The target was a CHAD domain-containing protein from an unclassified Nitrospira, possibly just one domain of it: MLCTRYMGEPARSSVGKPASRFIKSAHAVQDLLGIHQDAIQAERHVRQFLKYSTSVRAGFVAGRMAERQRQRCRNVSKEIKPLFKALLKRGKQAWE

The starting design was a 74-residue minibinder: MSKEEKKFARRVLKFLKGLVDIIEKSPKGVSPKVITATIKIMEELIIFAKKFGVDDKEVFSRAEKQIKKYKKQL

Predicted starting complex, target first:
Amino acid sequence: MLCTRYMGEPARSSVGKPASRFIKSAHAVQDLLGIHQDAIQAERHVRQFLKYSTSVRAGFVAGRMAERQRQRCRNVSKEIKPLFKALLKRGKQAWE
Amino acid sequence: MSKEEKKFARRVLKFLKGLVDIIEKSPKGVSPKVITATIKIMEELIIFAKKFGVDDKEVFSRAEKQIKKYKKQL
């Protein structure tokens, strides 16, 4: 409720409710895209580690870590669909 | 690049196109806060789609035109 996310906004309702909902939805989409990018990068680092590992045990752990990152990507793909729909709906309301 | 990633990137492009359609059809302006959020999300969607090899020059050109126009309003 503080003046933070709106970057020094002088009043809590200086933007309309459709605009506030659109901004919230945009941030939620951005967060999920960021998680997807983090998972891609994490998997890449784990696979790079595998190239230099001489340990069988380390290979098993790294394999599980890589699969965990791929599951994160799949989860984002599922979650982002309704957020895209919500963002477009709220965009129509904000530009109305 | 996997089949799943390409499907996801095409979904991102479809969403970007939908947002551009809304902006182009609207006769009225929006607040600076909405403009700022829109520039940011559109730039990120373009980067994401291009990273995964999805290329729709028309949609990207339309989106970049709106981003440039909005940046002048700030």

The site was mostly helical. The binder's first helix lay along target F84, L87 and L88, while its second crossed target V29, Q30, L33, H36 and Q37. At one end, side chains from all three binder helices and a loop gathered around target W95. All structures and outcomes here were computed at the modelled interface, and none was measured.

## Candidate 1: positions 22 and 41

In silico, I22->Y/I41->Y should bind far more weakly than the starting design, which remained the current lead. The binder adopted a different pose. Its I22 had rested against target L88, G91, K92 and W95, whereas Y22 lay by L33 and Q37 and hydrogen-bonded to H36. Binder position 41 moved from target V29 and Q30 to F84, K85 and L88. The original arrangement probably lacked room for one or both rings.

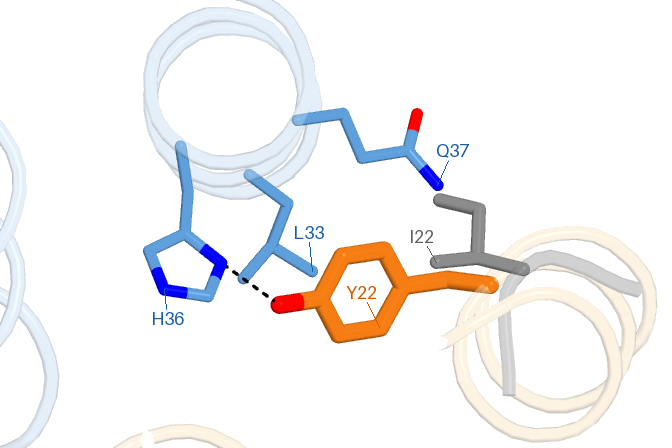
I22->Y near target L33, H36 and Q37, with the old binder laid onto the new pose, the old side chain gray, the new one orange and target residues blue. In every panel, a dashed line is a polar contact in that particular model; the text counts only contacts that most of the models share.

## Candidate 2: positions 15 and 52

F15->T/F52->N looked like an improvement in predicted binding and became the current lead. Binder T15 kept the phenylalanine's contacts with target F84 and L88 but not L87. Binder F52 had only grazed target H36 and Q37, while N52 hydrogen-bonded to Q37. An amide plausibly suited that polar edge better than a ring, although neither replacement was tested alone.

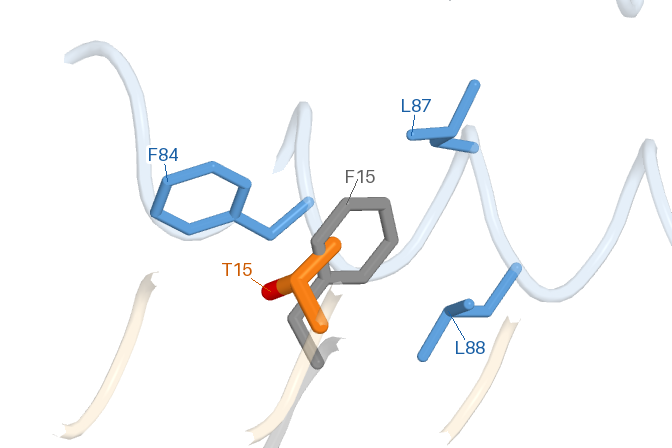
F15->T beside target F84, L87 and L88.

## Candidate 3: positions 8, 12 and 28

F8->W/V12->F/K28->R was predicted to be highly detrimental relative to the current lead. Binder W8 kept the old contacts, reached target V76 and hydrogen-bonded to H36. Binder F12 added target L33 to F84, and R28 bonded to the backbone of target E96. These gains did not explain the result. The larger rings may have nudged the second helix, where binder K40 lost target Q30 and I41 lost A26.

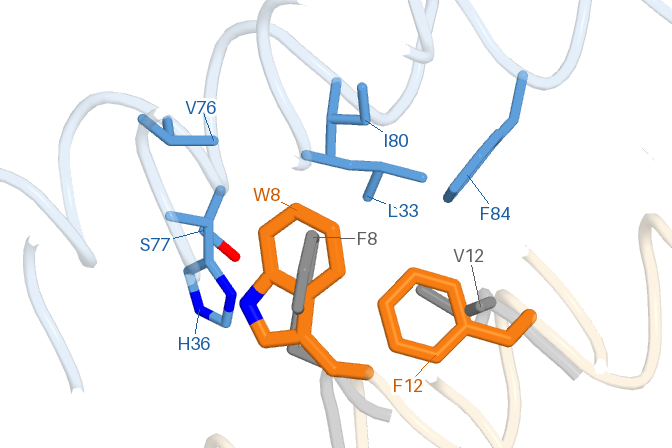
F8->W/V12->F among target L33, H36, V76, S77, I80 and F84.

## Candidate 4: positions 23 and 33

The I23->L/K33->E variant was expected to associate about as readily as the current lead and was not kept. Binder L23 touched target W95 as isoleucine had, and binder E33 stayed against target V15. With a nonpolar partner there, the charge reversal presumably mattered little.

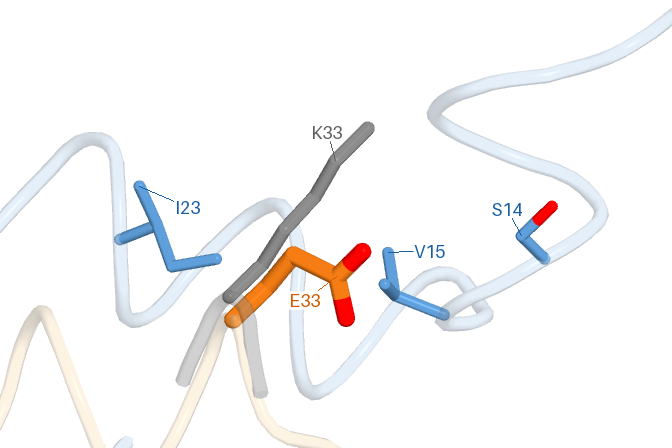
K33->E near target S14, V15 and I23.

## Candidate 5: positions 22 and 45

For I22->L/L45->V, the predicted call was reduced binding. Binder L22 held target G91, K92 and W95 but lost L88. Binder L45 had brushed target L33 and F84, and the shorter valine brushed only L33. Both replacements stayed hydrophobic, so the cost likely came from shape or reach at one or both positions.

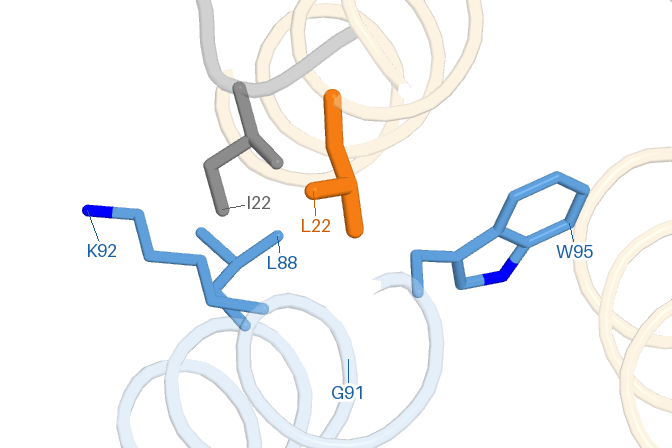
I22->L beside target L88, G91, K92 and W95.

## Candidate 6: positions 15 and 44

By the computation, T15->G/E44->T should leave affinity roughly unchanged, and the current lead stood. Without a side chain, binder position 15 all but lost touch with target F84 and L88, while binder T44 still met target Q30. Together with candidate 2, this suggested that position 15 needed little bulk despite its hydrophobic surroundings.

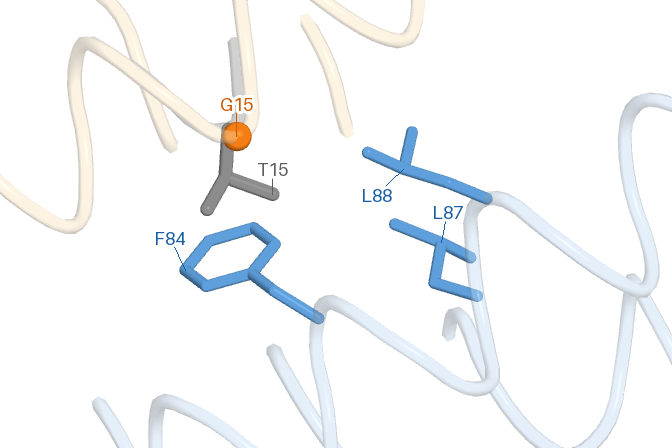
T15->G beside target F84, L87 and L88.

## Candidate 7: positions 19 and 44

L19->F/E44->Q looked like a step backward in the model. Binder F19 kept target F22 and extended to L87, L88 and G91, but binder Q44 drew away from target Q30. Binder A37 also lost target I23, and I41 lost A26. The ring may have gained its contacts at the expense of the second helix's fit.

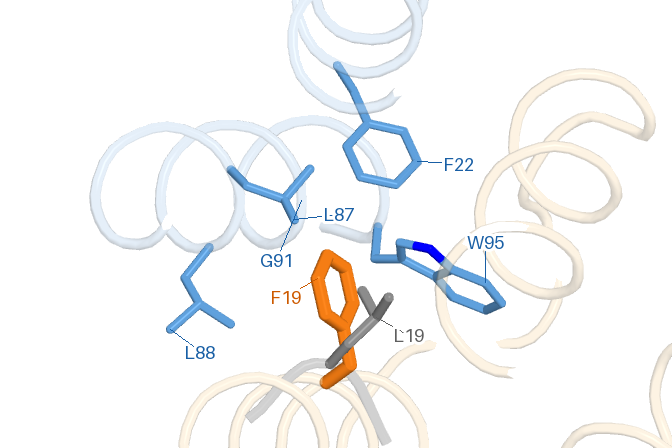
L19->F among target F22, L87, L88, G91 and W95.

## Candidate 8: positions 23 and 38

I23->G/T38->M was likely neutral for predicted binding and was set aside. Binder G23 gave up the isoleucine's contact with target W95, while M38 retained W95 and added target F22. Flexible, nonpolar methionine suits aromatic neighbors, so a gain may have offset a loss, or both changes may have been minor.

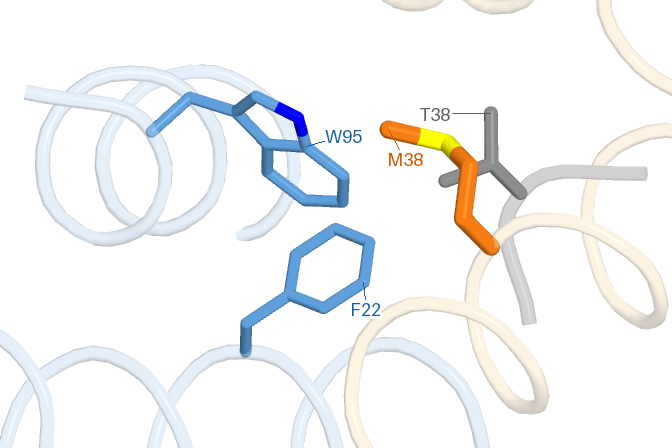
T38->M beside target F22 and W95.

## Candidate 9: positions 22 and 30

I22->Y/V30->Y was expected to associate far less readily than the current lead. Binder Y22 hydrogen-bonded to target K92 and still touched W95, but lost L88 and G91. Binder Y30 kept the valine's contact with target W95 and bonded to its backbone. Every candidate that changed I22 had lost target L88 at that position and fared worse, suggesting that isoleucine fitted especially well, though each also carried another replacement.

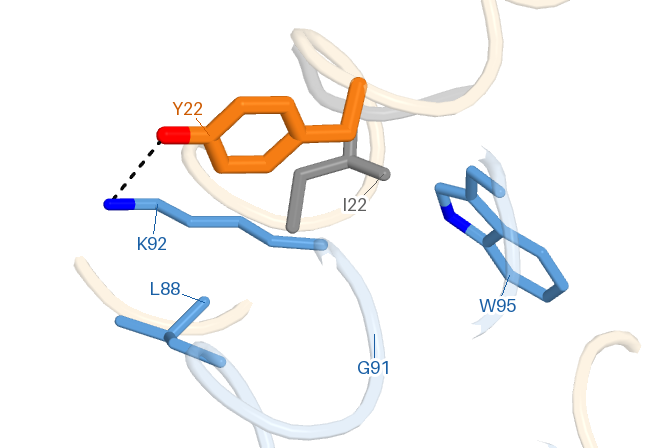
I22->Y beside target L88, G91, K92 and W95.

## Candidate 10: positions 4 and 38

For E4->V/T38->R, the predicted call was sharply reduced binding. Binder E4 had lain just within reach of target R74, and T38 against W95, but the variant could not be placed reliably. Since methionine had been tolerated at 38, arginine's charge may have been unwelcome among the aromatic rings. Losing an acid near target R74 was another possible cause.

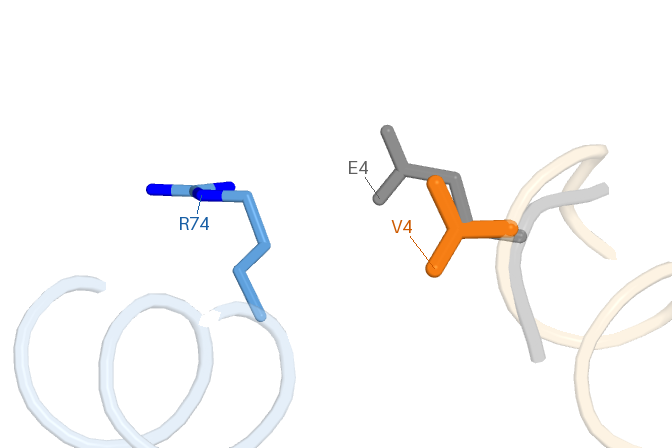
E4->V near target R74, with the variant laid onto the earlier design's pose.

## Candidate 11: positions 5 and 12

In silico, E5->M/V12->T should lower affinity. Binder M5 removed a like-charge pairing with target E43 and settled against H36 and I40, which seemed favorable. However, binder T12 scarcely reached target F84, which valine had contacted, and binder N52 lost its hydrogen bond to target Q37. Those losses may have outweighed any relief.

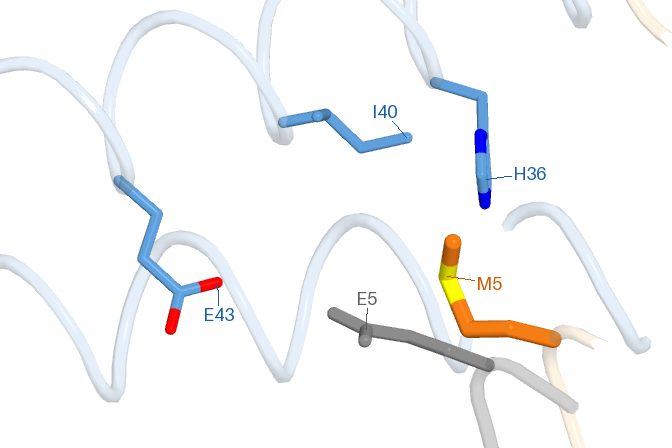
E5->M near target H36, I40 and E43.

## Candidate 12: positions 7, 41 and 48

K7->R/I41->L/F48->H looked like a step forward in predicted binding and became the current lead, retaining T15 and N52. Binder position 7 had no persistent target contact before or after. Binder L41 kept target A26, V29 and Q30 and also reached L87. Binder H48 stayed against target L33 and Q37, and turned the phenylalanine's nonpolar contact with H36 into a hydrogen bond. Leucine's reach and histidine's polar ring were both plausible contributors.

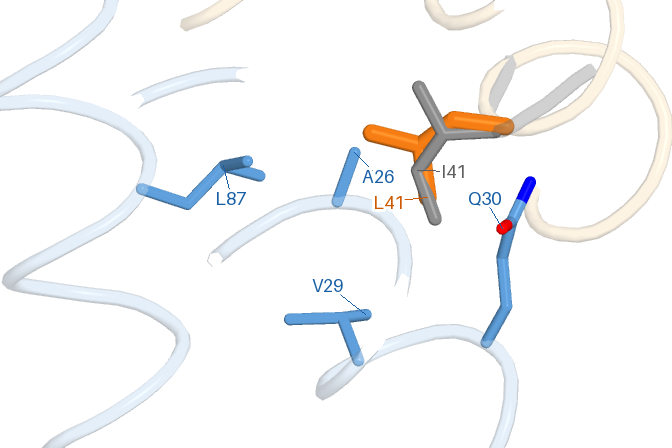
I41->L among target A26, V29, Q30 and L87.

## Candidate 13: positions 18 and 70

G18->E/Y70->L was predicted to be about neutral relative to the current lead and was not adopted. Binder E18 leaned on target L88, which glycine had hardly reached. Binder L70 stayed against target W95 without the tyrosine's hydrogen bond, suggesting that nonpolar contact could suffice there.

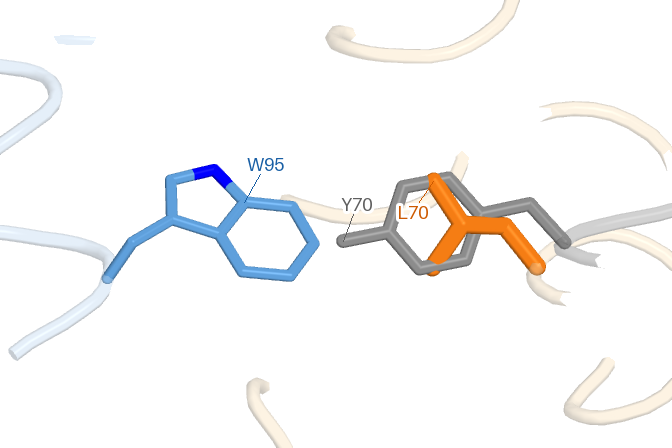
Y70->L beside target W95.

## Candidate 14: positions 11, 48 and 70

The R11->K/H48->V/Y70->L variant was expected to associate about as readily as the current lead, which stayed in place. Binder K11, like arginine, touched target F84 and the similarly charged K81. Binder V48 kept only target Q37, losing L33 and the bond to H36. Binder L70 again lacked a hydrogen bond to target W95, though T38 gained one. The histidine's bond therefore appeared dispensable in this combination.

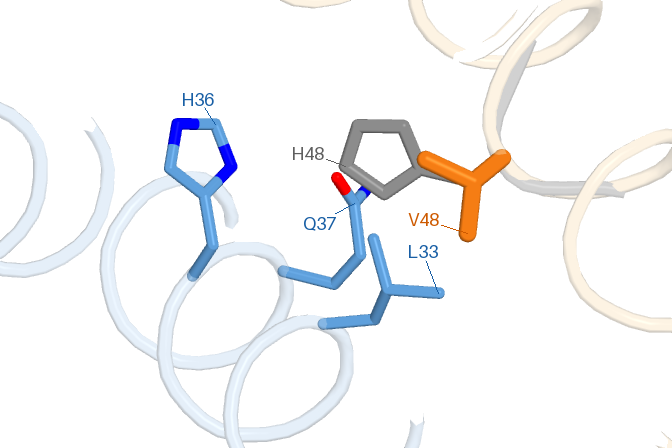
H48->V near target L33, H36 and Q37.

## Candidate 15: positions 11 and 33

For R11->K/K33->E, the predicted call was no real change, and neither replacement was carried forward. Binder K11 remained beside target K81 but slipped off F84, while E33 still touched target V15. A new salt bridge between binder E5 and target R44 brought no evident net benefit. Lysine kept the positive charge at 11, so any repulsion from target K81 presumably persisted.

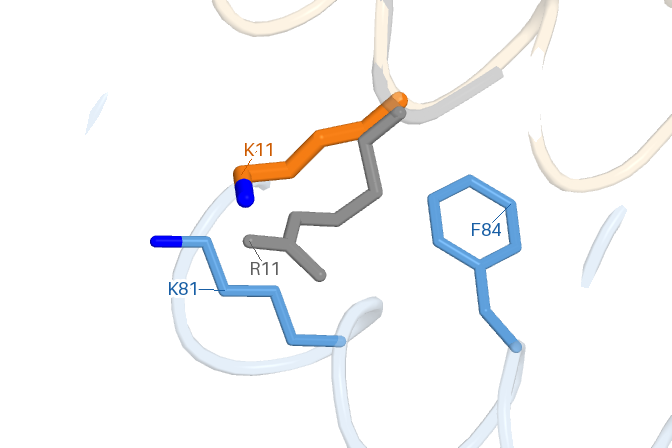
R11->K beside target K81 and F84.

## Candidate 16: positions 5, 26 and 37

In the model, E5->L/S26->N/A37->I should not alter affinity appreciably, so the current lead was retained. Binder L5 kept target I40 without the like charge near E43. Binder N26 lost the serine's contact and backbone hydrogen bond with target W95. Binder I37 exchanged target I23 for F22, A26 and H27, while L41 lost V29 and Q30. Gains and losses may have cancelled.

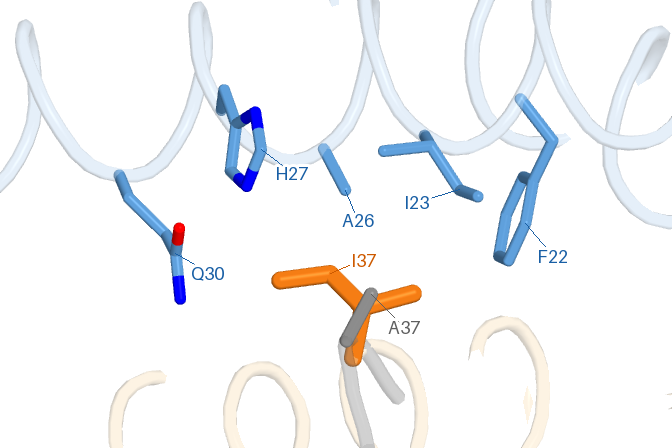
A37->I among target F22, I23, A26, H27 and Q30.

## Candidate 17: positions 5, 34 and 48

E5->I/V34->Y/H48->Q looked like a large step backward in predicted binding. Binder I5 kept target I40, and Q48 kept only target L33. Binder V34 had nestled among target A19, F22, I23 and W95; tyrosine lost F22 and bonded to the backbone of A94. Binder L41 and E44 both left target Q30. Since changes at 5 and 48 had been tolerated in other combinations, crowding by Y34 was the likeliest cause, though it was not isolated.

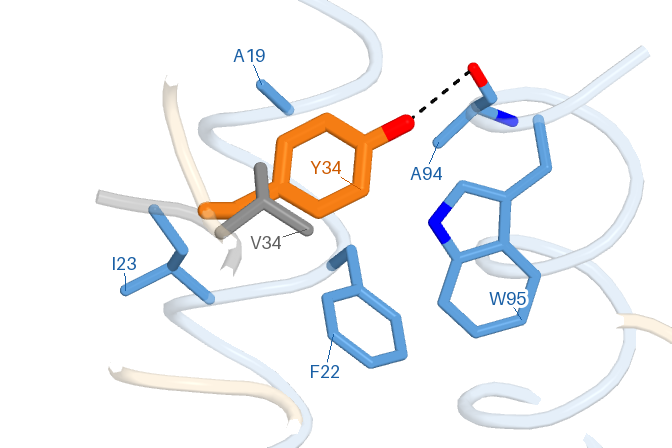
V34->Y among target A19, F22, I23, A94 and W95.

## The resulting design

Candidate 12 was the best overall, combining K7->R/F15->T/I41->L/F48->H/F52->N. Its modelled interface was confident, and it was predicted to bind far better than the starting design.

Its sequence was: MSKEEKRFARRVLKTLKGLVDIIEKSPKGVSPKVITATIKLMEELIIHAKKNGVDDKEVFSRAEKQIKKYKKQL

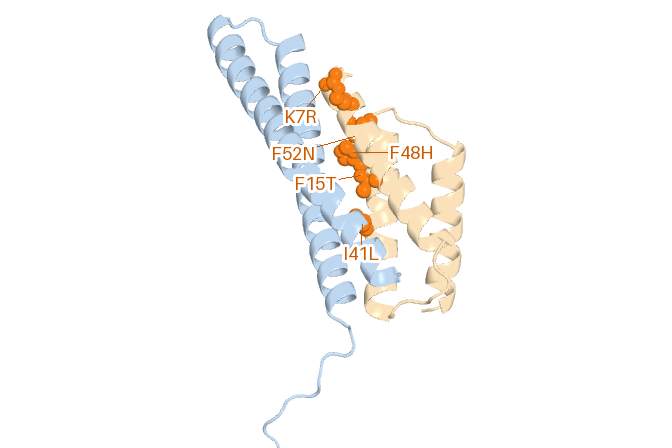
The whole final complex, with the target pale blue, the binder pale orange and side chains that differ from the start as orange spheres.

## What the target wants

The predictions favored compact aliphatic side chains through the center of the interface: binder I22 against target L88 and W95, V34 among target A19, F22, I23 and W95, and L41 spanning target A26 to L87. Binder F8 beside target L33 and I80, and L19 beside target F22, completed the hydrophobic face. At the polar edge, the favored design placed binder H48 and N52 to hydrogen-bond with target H36 and Q37, although valine was tolerated at 48. Binder position 15 could be small, and positions 11, 23, 33 and 70 accepted the alternatives tried.

The predictions disfavored combinations that put larger rings at binder positions 8, 12, 19, 22, 30, 34 or 41, even when these added hydrogen bonds, and the one that paired arginine at 38 with loss of the acid at 4. Because replacements always came in groups, these preferences remained inferences. Overall, the models favored preserving the close fit of both contacting helices and matching polar side chains to the target's polar rim.